The target was acylphosphatase, a small enzyme that hydrolyzes acyl phosphates. The site considered here spanned helical stretches and neighboring loops, and the binder was a nanobody (VHH).

Target sequence: MIHKEILVKGKVQGVYFRATAKSVADKMGIRGAVKNTPDGHVWIAAEGPEGVLEEFIDWCRYGPSGAEVSHLEVTEGPLRHYPDFDILRK

Starting nanobody: DVQLVESGGGLVQPGGSLRLSCVASGFTFSIHLMGWVRQAPGKGLEWVSEILRRGFIFYADSVKGRFAISRDNAKNTLYLQMNRLKPEDTAVYYCARGEVFRGRIEYAGQGTQVTVSS

The predicted pose of the binder on its target:
Amino acid sequence: MIHKEILVKGKVQGVYFRATAKSVADKMGIRGAVKNTPDGHVWIAAEGPEGVLEEFIDWCRYGPSGAEVSHLEVTEGPLRHYPDFDILRK
Amino acid sequence: DVQLVESGGGLVQPGGSLRLSCVASGFTFSIHLMGWVRQAPGKGLEWVSEILRRGFIFYADSVKGRFAISRDNAKNTLYLQMNRLKPEDTAVYYCARGEVFRGRIEYAGQGTQVTVSS
């Protein structure tokens, strides 16, 4: 189990990114959270086995079909022990 | 021009096996999520399986342990190996591009009929 923070930049808000990320994460058994940022990005916290997170991060590079991801920033951090994968409100 | 062409359907007895193939053209196959849906007579579409770009796989509970999805990016081909077939697996099976597990189908093929009957 590891923890990654993923910042997704590009045309990524208003394209169902958060809902799709939750659907993918739930099916992959990934815990965490996703939200839109005020500056136009999508922020994700993701926790799971390293190999599973690699597949999830790879999905994030392309996103849902309406998204145009220009850049992905990935950092490691300590486990937060999320109980599920949830879409955060502002 | 996006095309998905399914093949490999047929009539098979319960407990039998079939392997479906789907040849894709008109897009970069390797960067898309691909899946299978099916439609039984008189029913709506039912999601069956999905495979991600790096090979992570989801299955519907109804087929888990019996069906195996795979992809060959070099041949632009998606596969579905169906084992221990049951009468309730009778349906038209469609190869689809998109977030198929969510019902977000961007493109689908013409379908191939699978009939499981004594």
């Amino acid at each position: 189990m590891i923890h990654k923070e993923i910042l997704v930049k590009g045309k990524v808000q208003g394209v169902y990114f958060r809902a799709t990320a939750k659907s993918v994460a739930d099916k992959m058994g990934i815990r965490g959270a996703v939200k839109n940022t005020p500056d136009g990005h999508v922020w994700i916290a993701a926790e799971g086995p390293e190999g599973v997170l690699e597949e999830f991060i790879d999905w994030c590079r392309y996103g849902p079909s309406g998204a145009e991801v220009s850049h992905l920033e990935v950092t490691e951090g300590p486990l937060r022990h999320y109980p599920d994968f949830d879409i955060l409100r502002k | 021009d996006v095309q998905l062409v399914e093949s490999g359907g047929g009539l098979v007895q319960p407990g039998g096996s079939l392997r479906l193939s789907c040849v894709a053209s008109g897009f970069t196959f390797s960067i898309h999520l691909m899946g299978w849906v099916r439609q039984a007579p008189g029913k709506g579409l039912e999601w069956v399986s999905e495979i991600l770009r790096r090979g992570f796989i989801f299955y519907a509970d109804s087929v888990k342990g019996r069906f195996a999805i795979s992809r060959d990016n070099a041949k632009n081909t998606l596969y579905l190996q169906m084992n221990r077939l049951k009468p309730e697996d009778t349906a038209v099976y469609y190869c689809a591009r998109g977030e198929v597990f969510r019902g977000r189908i961007e493109y689908a093929g013409q379908g191939t009929q699978v009939t499981v009957s004594s």

Residues are numbered sequentially along each chain, with no antibody numbering scheme. The target's helices contributed T20, S23, V24, K27, M28, E54, E55, D58, W59 and Y62 to the site, and its loops added Y16, G63, P64 and S65. Every structure and binding outcome here was computed, not measured. Each mutation was made in the best nanobody so far, called the current lead. At first that was the starting design, which could not be placed reliably on the target.

In the presence of E to H at position 99, predicted binding appeared diminished. The mutation replaced an acid in the nanobody's third binding loop, CDR3, with a mostly neutral ring. Neither version had a dependable pose, so no contact could account for the decline, and E99 stayed.

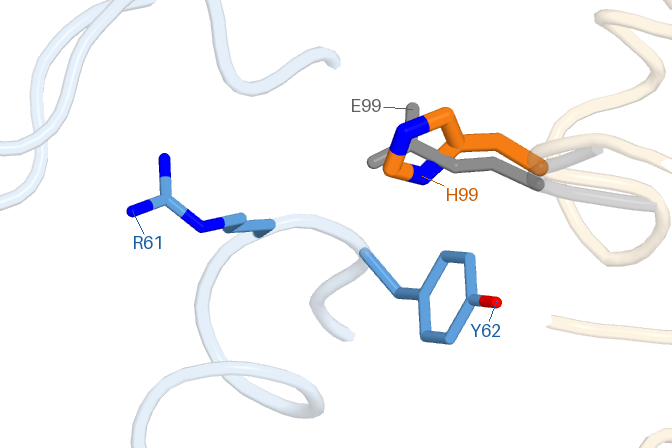
E to H at position 99 near target R61 and Y62, with the old binder laid onto the new pose, the old side chain gray, the new one orange and target residues blue. In every panel, a dashed line is a polar contact in that particular model; the description keeps to bonds found in a majority of the models.

It seemed that E to D at position 106, when placed in the current lead, was inconsequential for predicted binding. This CDR3 side chain kept its negative charge and became one carbon shorter. The binding geometry remained uncertain, and the mutation was not carried forward.

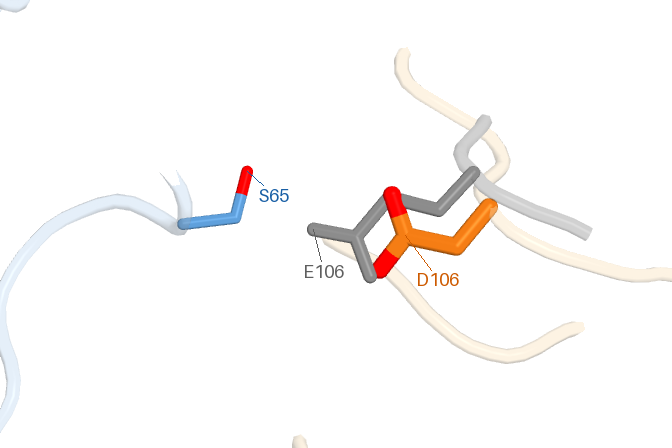
E to D at position 106, shown with target S65.

The mutant with F to N at position 101 had lower predicted affinity than the current lead. A small polar amide took the place of an aromatic ring in CDR3. Losing nonpolar surface may have mattered, although neither model was firm enough to show what the ring touched. F101 was kept.

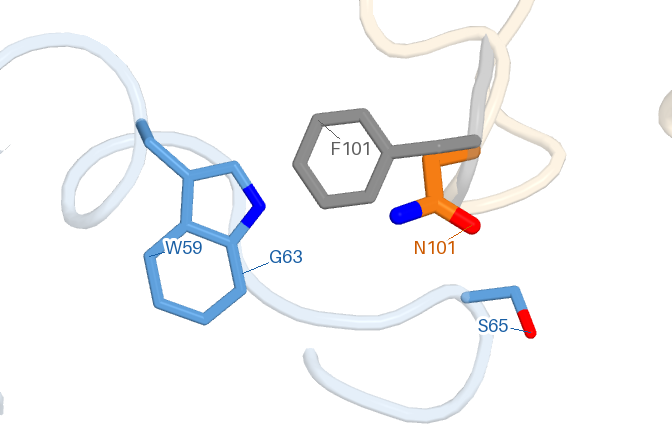
F to N at position 101 near target W59, G63 and S65, with the old binder superposed on the new pose.

With F to E at position 58, modeled binding appeared weaker. Here an aromatic residue at the edge of the second binding loop, CDR2, gave way to an acid. Charges are costly to bury, but with both poses unresolved that explanation was only a possibility. The lead was unchanged.

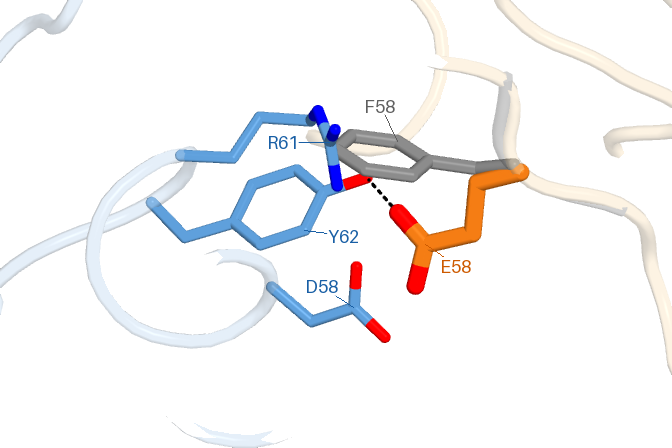
F to E at position 58 near target D58, R61 and Y62, with the old binder overlaid on the new pose.

Placed in the current lead, R to H at position 54 seemed unfavorable to predicted binding. Histidine lacks the reach and steady positive charge of arginine, either of which could have helped CDR2 at a site containing acids. No trustworthy contacts were available to check this, and R54 remained.

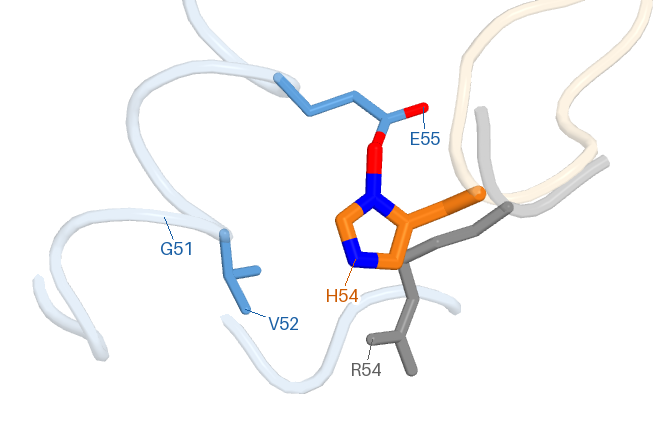
R to H at position 54 near target G51, V52 and E55, with the old binder laid onto the new pose.

For G to D at position 55, computed affinity fell below that of the current lead. Glycine permits backbone turns that other residues adopt poorly, so aspartate might have strained CDR2 or added an unwelcome charge. The uncertain poses could not distinguish these ideas, and the mutant was dropped.

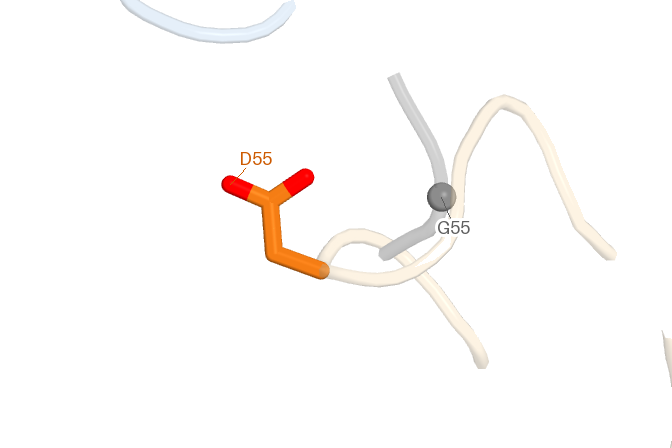
G to D at position 55, with the old binder superposed on the new pose and no target residue close enough to draw.

In the presence of R to V at position 53, predicted binding appeared reduced. A long, charged CDR2 side chain became a short hydrophobic one, branched close to the backbone. The nanobody's position was doubtful before and after, which left the cause open. The starting design remained the lead.

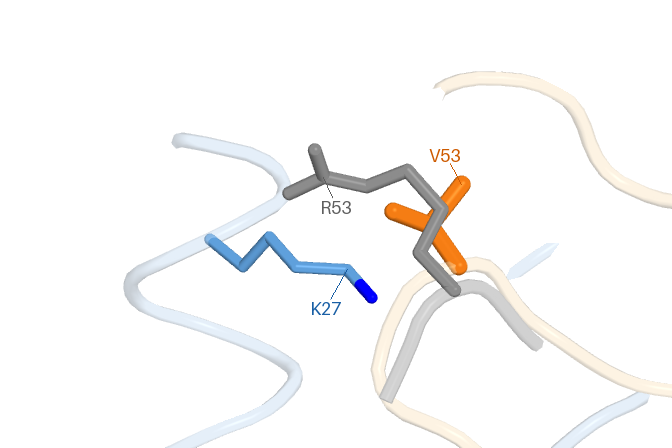
R to V at position 53 near target K27, with the old binder overlaid on the new pose.

It seemed that R to L at position 102 was favorable to predicted binding. The nanobody now took up a well-defined pose, in which L102 of CDR3 rested against S23 on a target helix. A compact, uncharged side chain probably fitted this surface more easily than arginine, whose charge needs water or a partner. This mutant became the current lead.

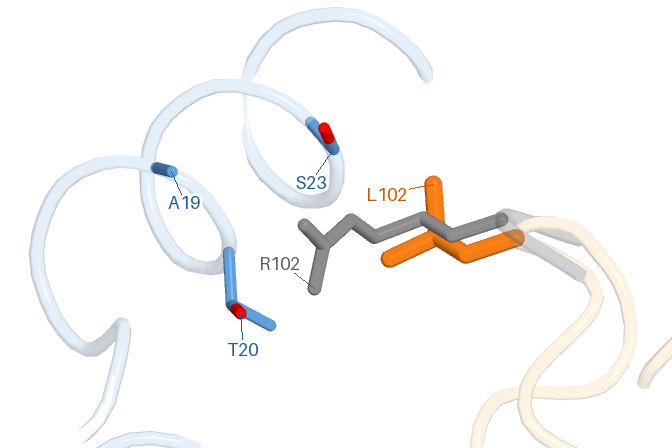
R to L at position 102, shown with target A19, T20 and S23.

The mutant carrying L to K at position 52 had far lower predicted affinity than the current lead. L52 had packed against target M28 and E55, whereas the lysine version had no reliable placement. Although lysine might look like a partner for E55, the result suggested that this CDR2 position needed nonpolar packing against the methionine and the carbon portion of the glutamate. L52 was retained.

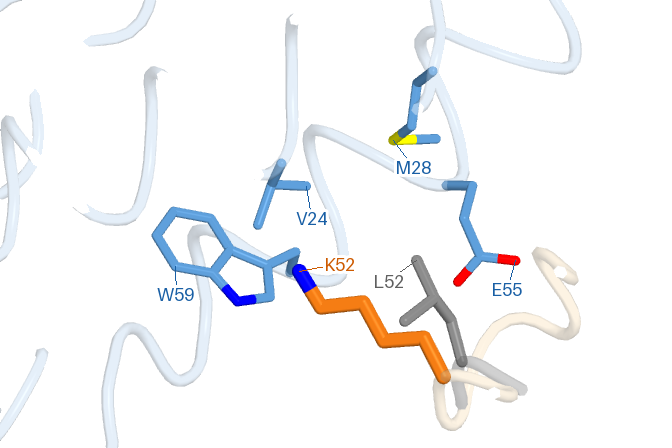
L to K at position 52 near target V24, M28, E55 and W59, with the mutant laid onto the earlier design's pose.

With R to I at position 104, computed binding appeared diminished. R104 in CDR3 had formed a hydrogen bond to target T20, while isoleucine made no consistent contact with the target. The nanobody's F101 also lost its packing on target S23. An isoleucine side chain cannot donate a hydrogen bond, and losing that link may have loosened the loop. The lead kept R104.

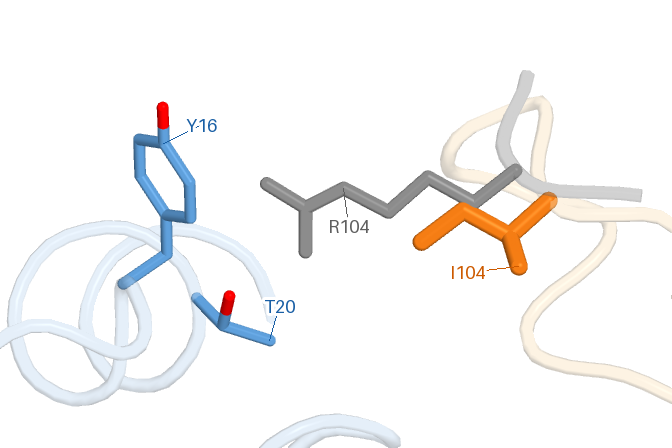
R to I at position 104, shown with target Y16 and T20.

When placed in the current lead, R to N at position 54 seemed highly unfavorable to predicted binding. R54 had lain against target E54, E55 and D58, with a salt bridge to E54 and a backbone hydrogen bond to E55. The mutant could no longer be positioned with confidence and was set aside. Together with the earlier histidine mutant, it suggested that this acidic patch was best met by a long, positively charged side chain.

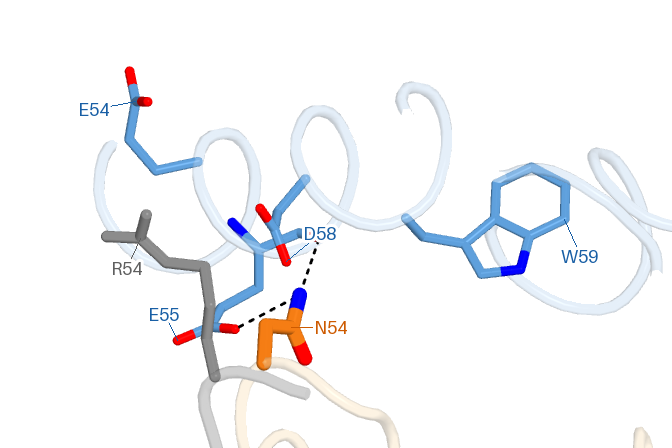
R to N at position 54, shown with target E54, E55, D58 and W59.

For E to W at position 99, modeled affinity declined relative to the current lead. E99 had packed against P64 in a target loop, and with tryptophan the pose became uncertain. Aromatic rings often stack well on proline, yet both histidine and tryptophan had now fared worse here. The position may have needed a slimmer side chain or the carboxylate itself, and E99 stayed.

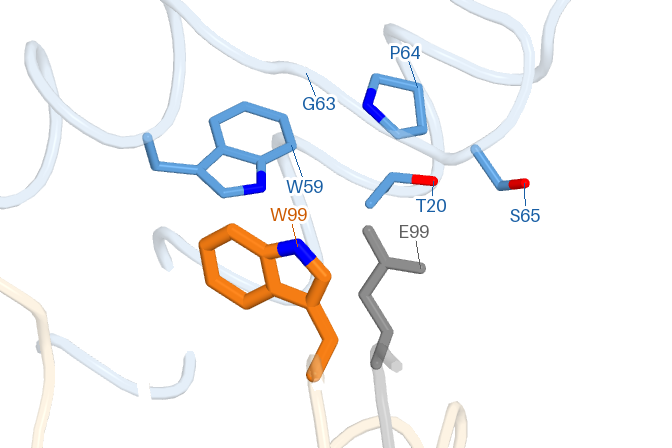
E to W at position 99, shown with target T20, W59, G63, P64 and S65.

In the presence of E to N at position 106, predicted binding appeared weaker. Both residues only grazed target S65, so the local contacts did not explain the result, although the nanobody's R54 lost its packing on target E54. Because aspartate had been tolerated in the starting design, charge may have mattered more than length at position 106. The mutation was not kept.

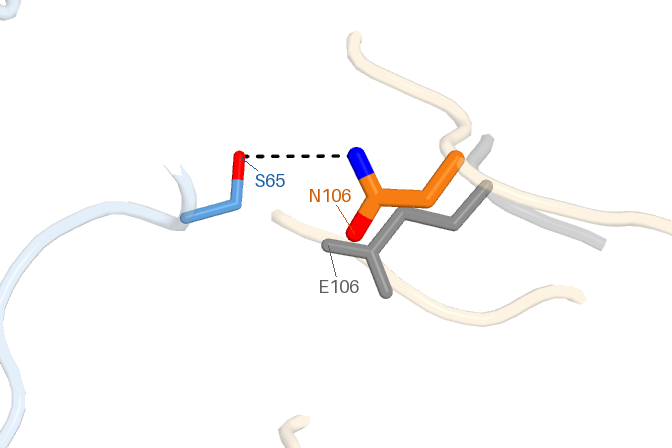
E to N at position 106, shown with target S65.

It seemed that R to L at position 53, introduced into the current lead, was favorable to modeled binding. R53 had packed against target Y62. L53 preserved that contact, added packing on target D58 and made a backbone hydrogen bond to target E55. Elsewhere in the nanobody, R54 gained a salt bridge to target D58, and E106 settled against target S65.

Leucine plausibly covered the tyrosine ring while letting CDR2 sit more snugly on the helix. Valine had fared worse at this position, perhaps because of its shorter reach, or because it was tried before the nanobody had a defined pose. The mutant, carrying L53 and L102, became the current lead.

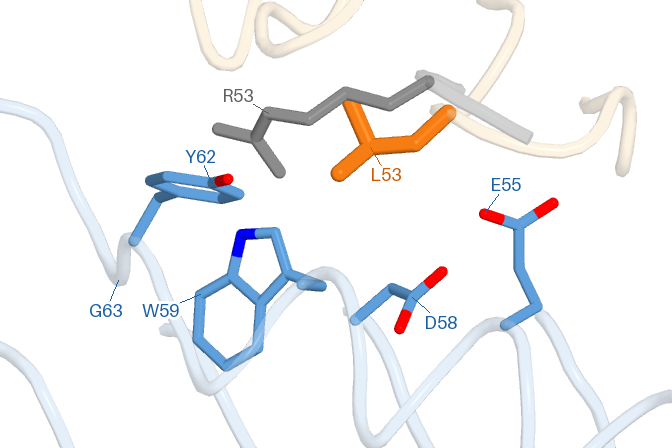
R to L at position 53, shown with target E55, D58, W59, Y62 and G63.

The mutant with F to W at position 58 fell far below the current lead in predicted affinity. F58 had packed against target K27 and M28, while the tryptophan touched V24 and K27 and no longer met M28. The larger ring may have fitted poorly against the helix, but this modest exchange of contacts did not explain so large a drop. F58 was retained.

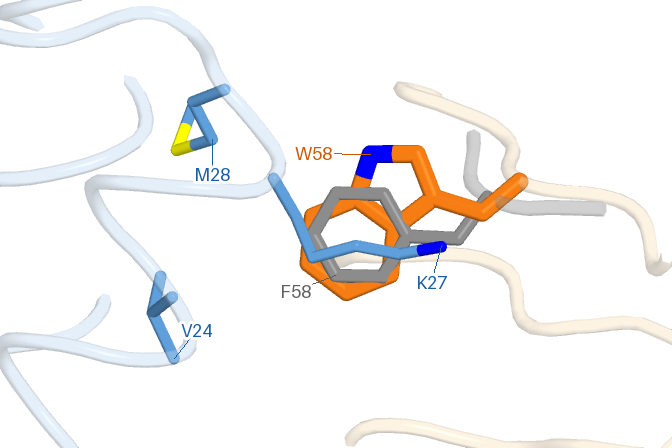
F to W at position 58, shown with target V24, K27 and M28.

With R to K at position 104, computed binding appeared greatly diminished. Lysine kept the hydrogen bond to target T20 but lost the packing that arginine made on target Y16 in this lead. The nanobody's E99 gained a hydrogen bond to target W59 while leaving P64, and its F101 came away from target S23. Positive charge alone was apparently insufficient. As the isoleucine result also suggested, arginine's length and flat, hydrogen-bonding tip may have helped hold CDR3 in place. R104 stayed.

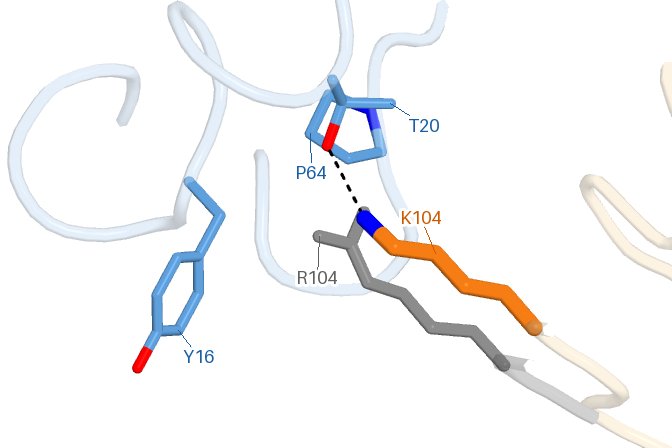
R to K at position 104, shown with target Y16, T20 and P64.

Placed in the current lead, I to A at position 57 seemed favorable to predicted binding. Neither residue touched the target consistently, and the contact changes lay elsewhere. The nanobody's F56 gained packing on target K27 and lost it on V52, while its E99 gained a hydrogen bond to the backbone of target S65. Its R54 stopped packing on target D58, though their salt bridge remained, and its F58 lost contact with target M28.

The smaller side chain may have allowed CDR2 to settle differently, but this mixture of gains and losses gave no single explanation. It also showed that contact between F58 and target M28 was dispensable, at least in this mutant, which became the current lead.

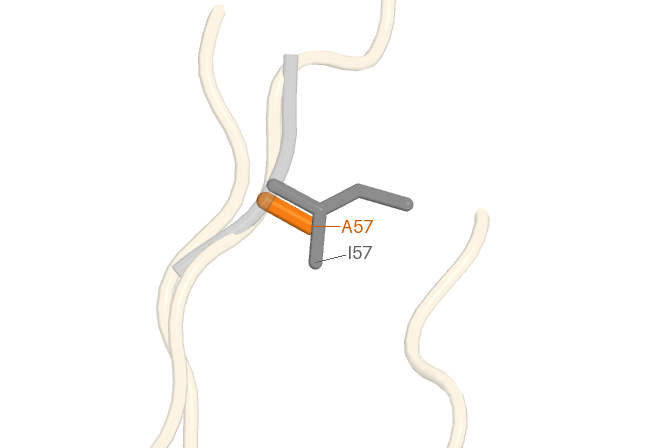
I to A at position 57, with no target residue close enough to draw.

The best design overall combined R to L at position 102, R to L at position 53 and I to A at position 57. Its predicted binding was far better than that of the starting nanobody, and its interface was modeled with confidence.

Final nanobody: DVQLVESGGGLVQPGGSLRLSCVASGFTFSIHLMGWVRQAPGKGLEWVSEILLRGFAFYADSVKGRFAISRDNAKNTLYLQMNRLKPEDTAVYYCARGEVFLGRIEYAGQGTQVTVSS

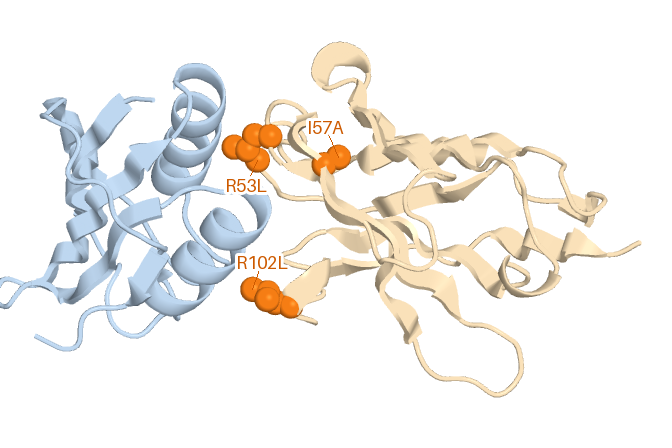
The whole final complex, with the target pale blue, the binder pale orange and the side chains that differ from the start as orange spheres.

The predictions favored a binder whose CDR2 met the target's acidic helix with a well-placed positive charge amid nonpolar side chains. R54 supplied the charge, pairing with target E54 and D58. Beside it, L52 covered target M28 and E55, and L53 covered D58 and Y62. Backbone hydrogen bonds linked the nanobody's R54, G55 and F56 to target E55, while F56 and F58 lay against target K27, with alanine preferred to isoleucine between them. The nanobody's I31 and L33 packed on target Y62 and W59, respectively, although they, like F56, were never varied.

In CDR3, the predictions favored hydrophobic packing flanked by specific polar contacts. F101 lay over target S23, V24 and K27, and L102 over T20 and S23. Arginine at position 104 both packed on target Y16 and hydrogen-bonded to T20. The acids E99 and E106 formed hydrogen bonds with target S65, with E99 also resting on T20 and P64.

The models argued against lysine at binder position 52, arginine at 53 or 102, aspartate in place of G55, rings at 99 and a neutral amide at 101 or 106. They also disfavored shorter, less charged residues at 54, and an acid at 58. Even the conservative mutations F to W at position 58 and R to K at position 104 carried large predicted costs, suggesting that this target required the right side-chain shape as well as suitable chemistry.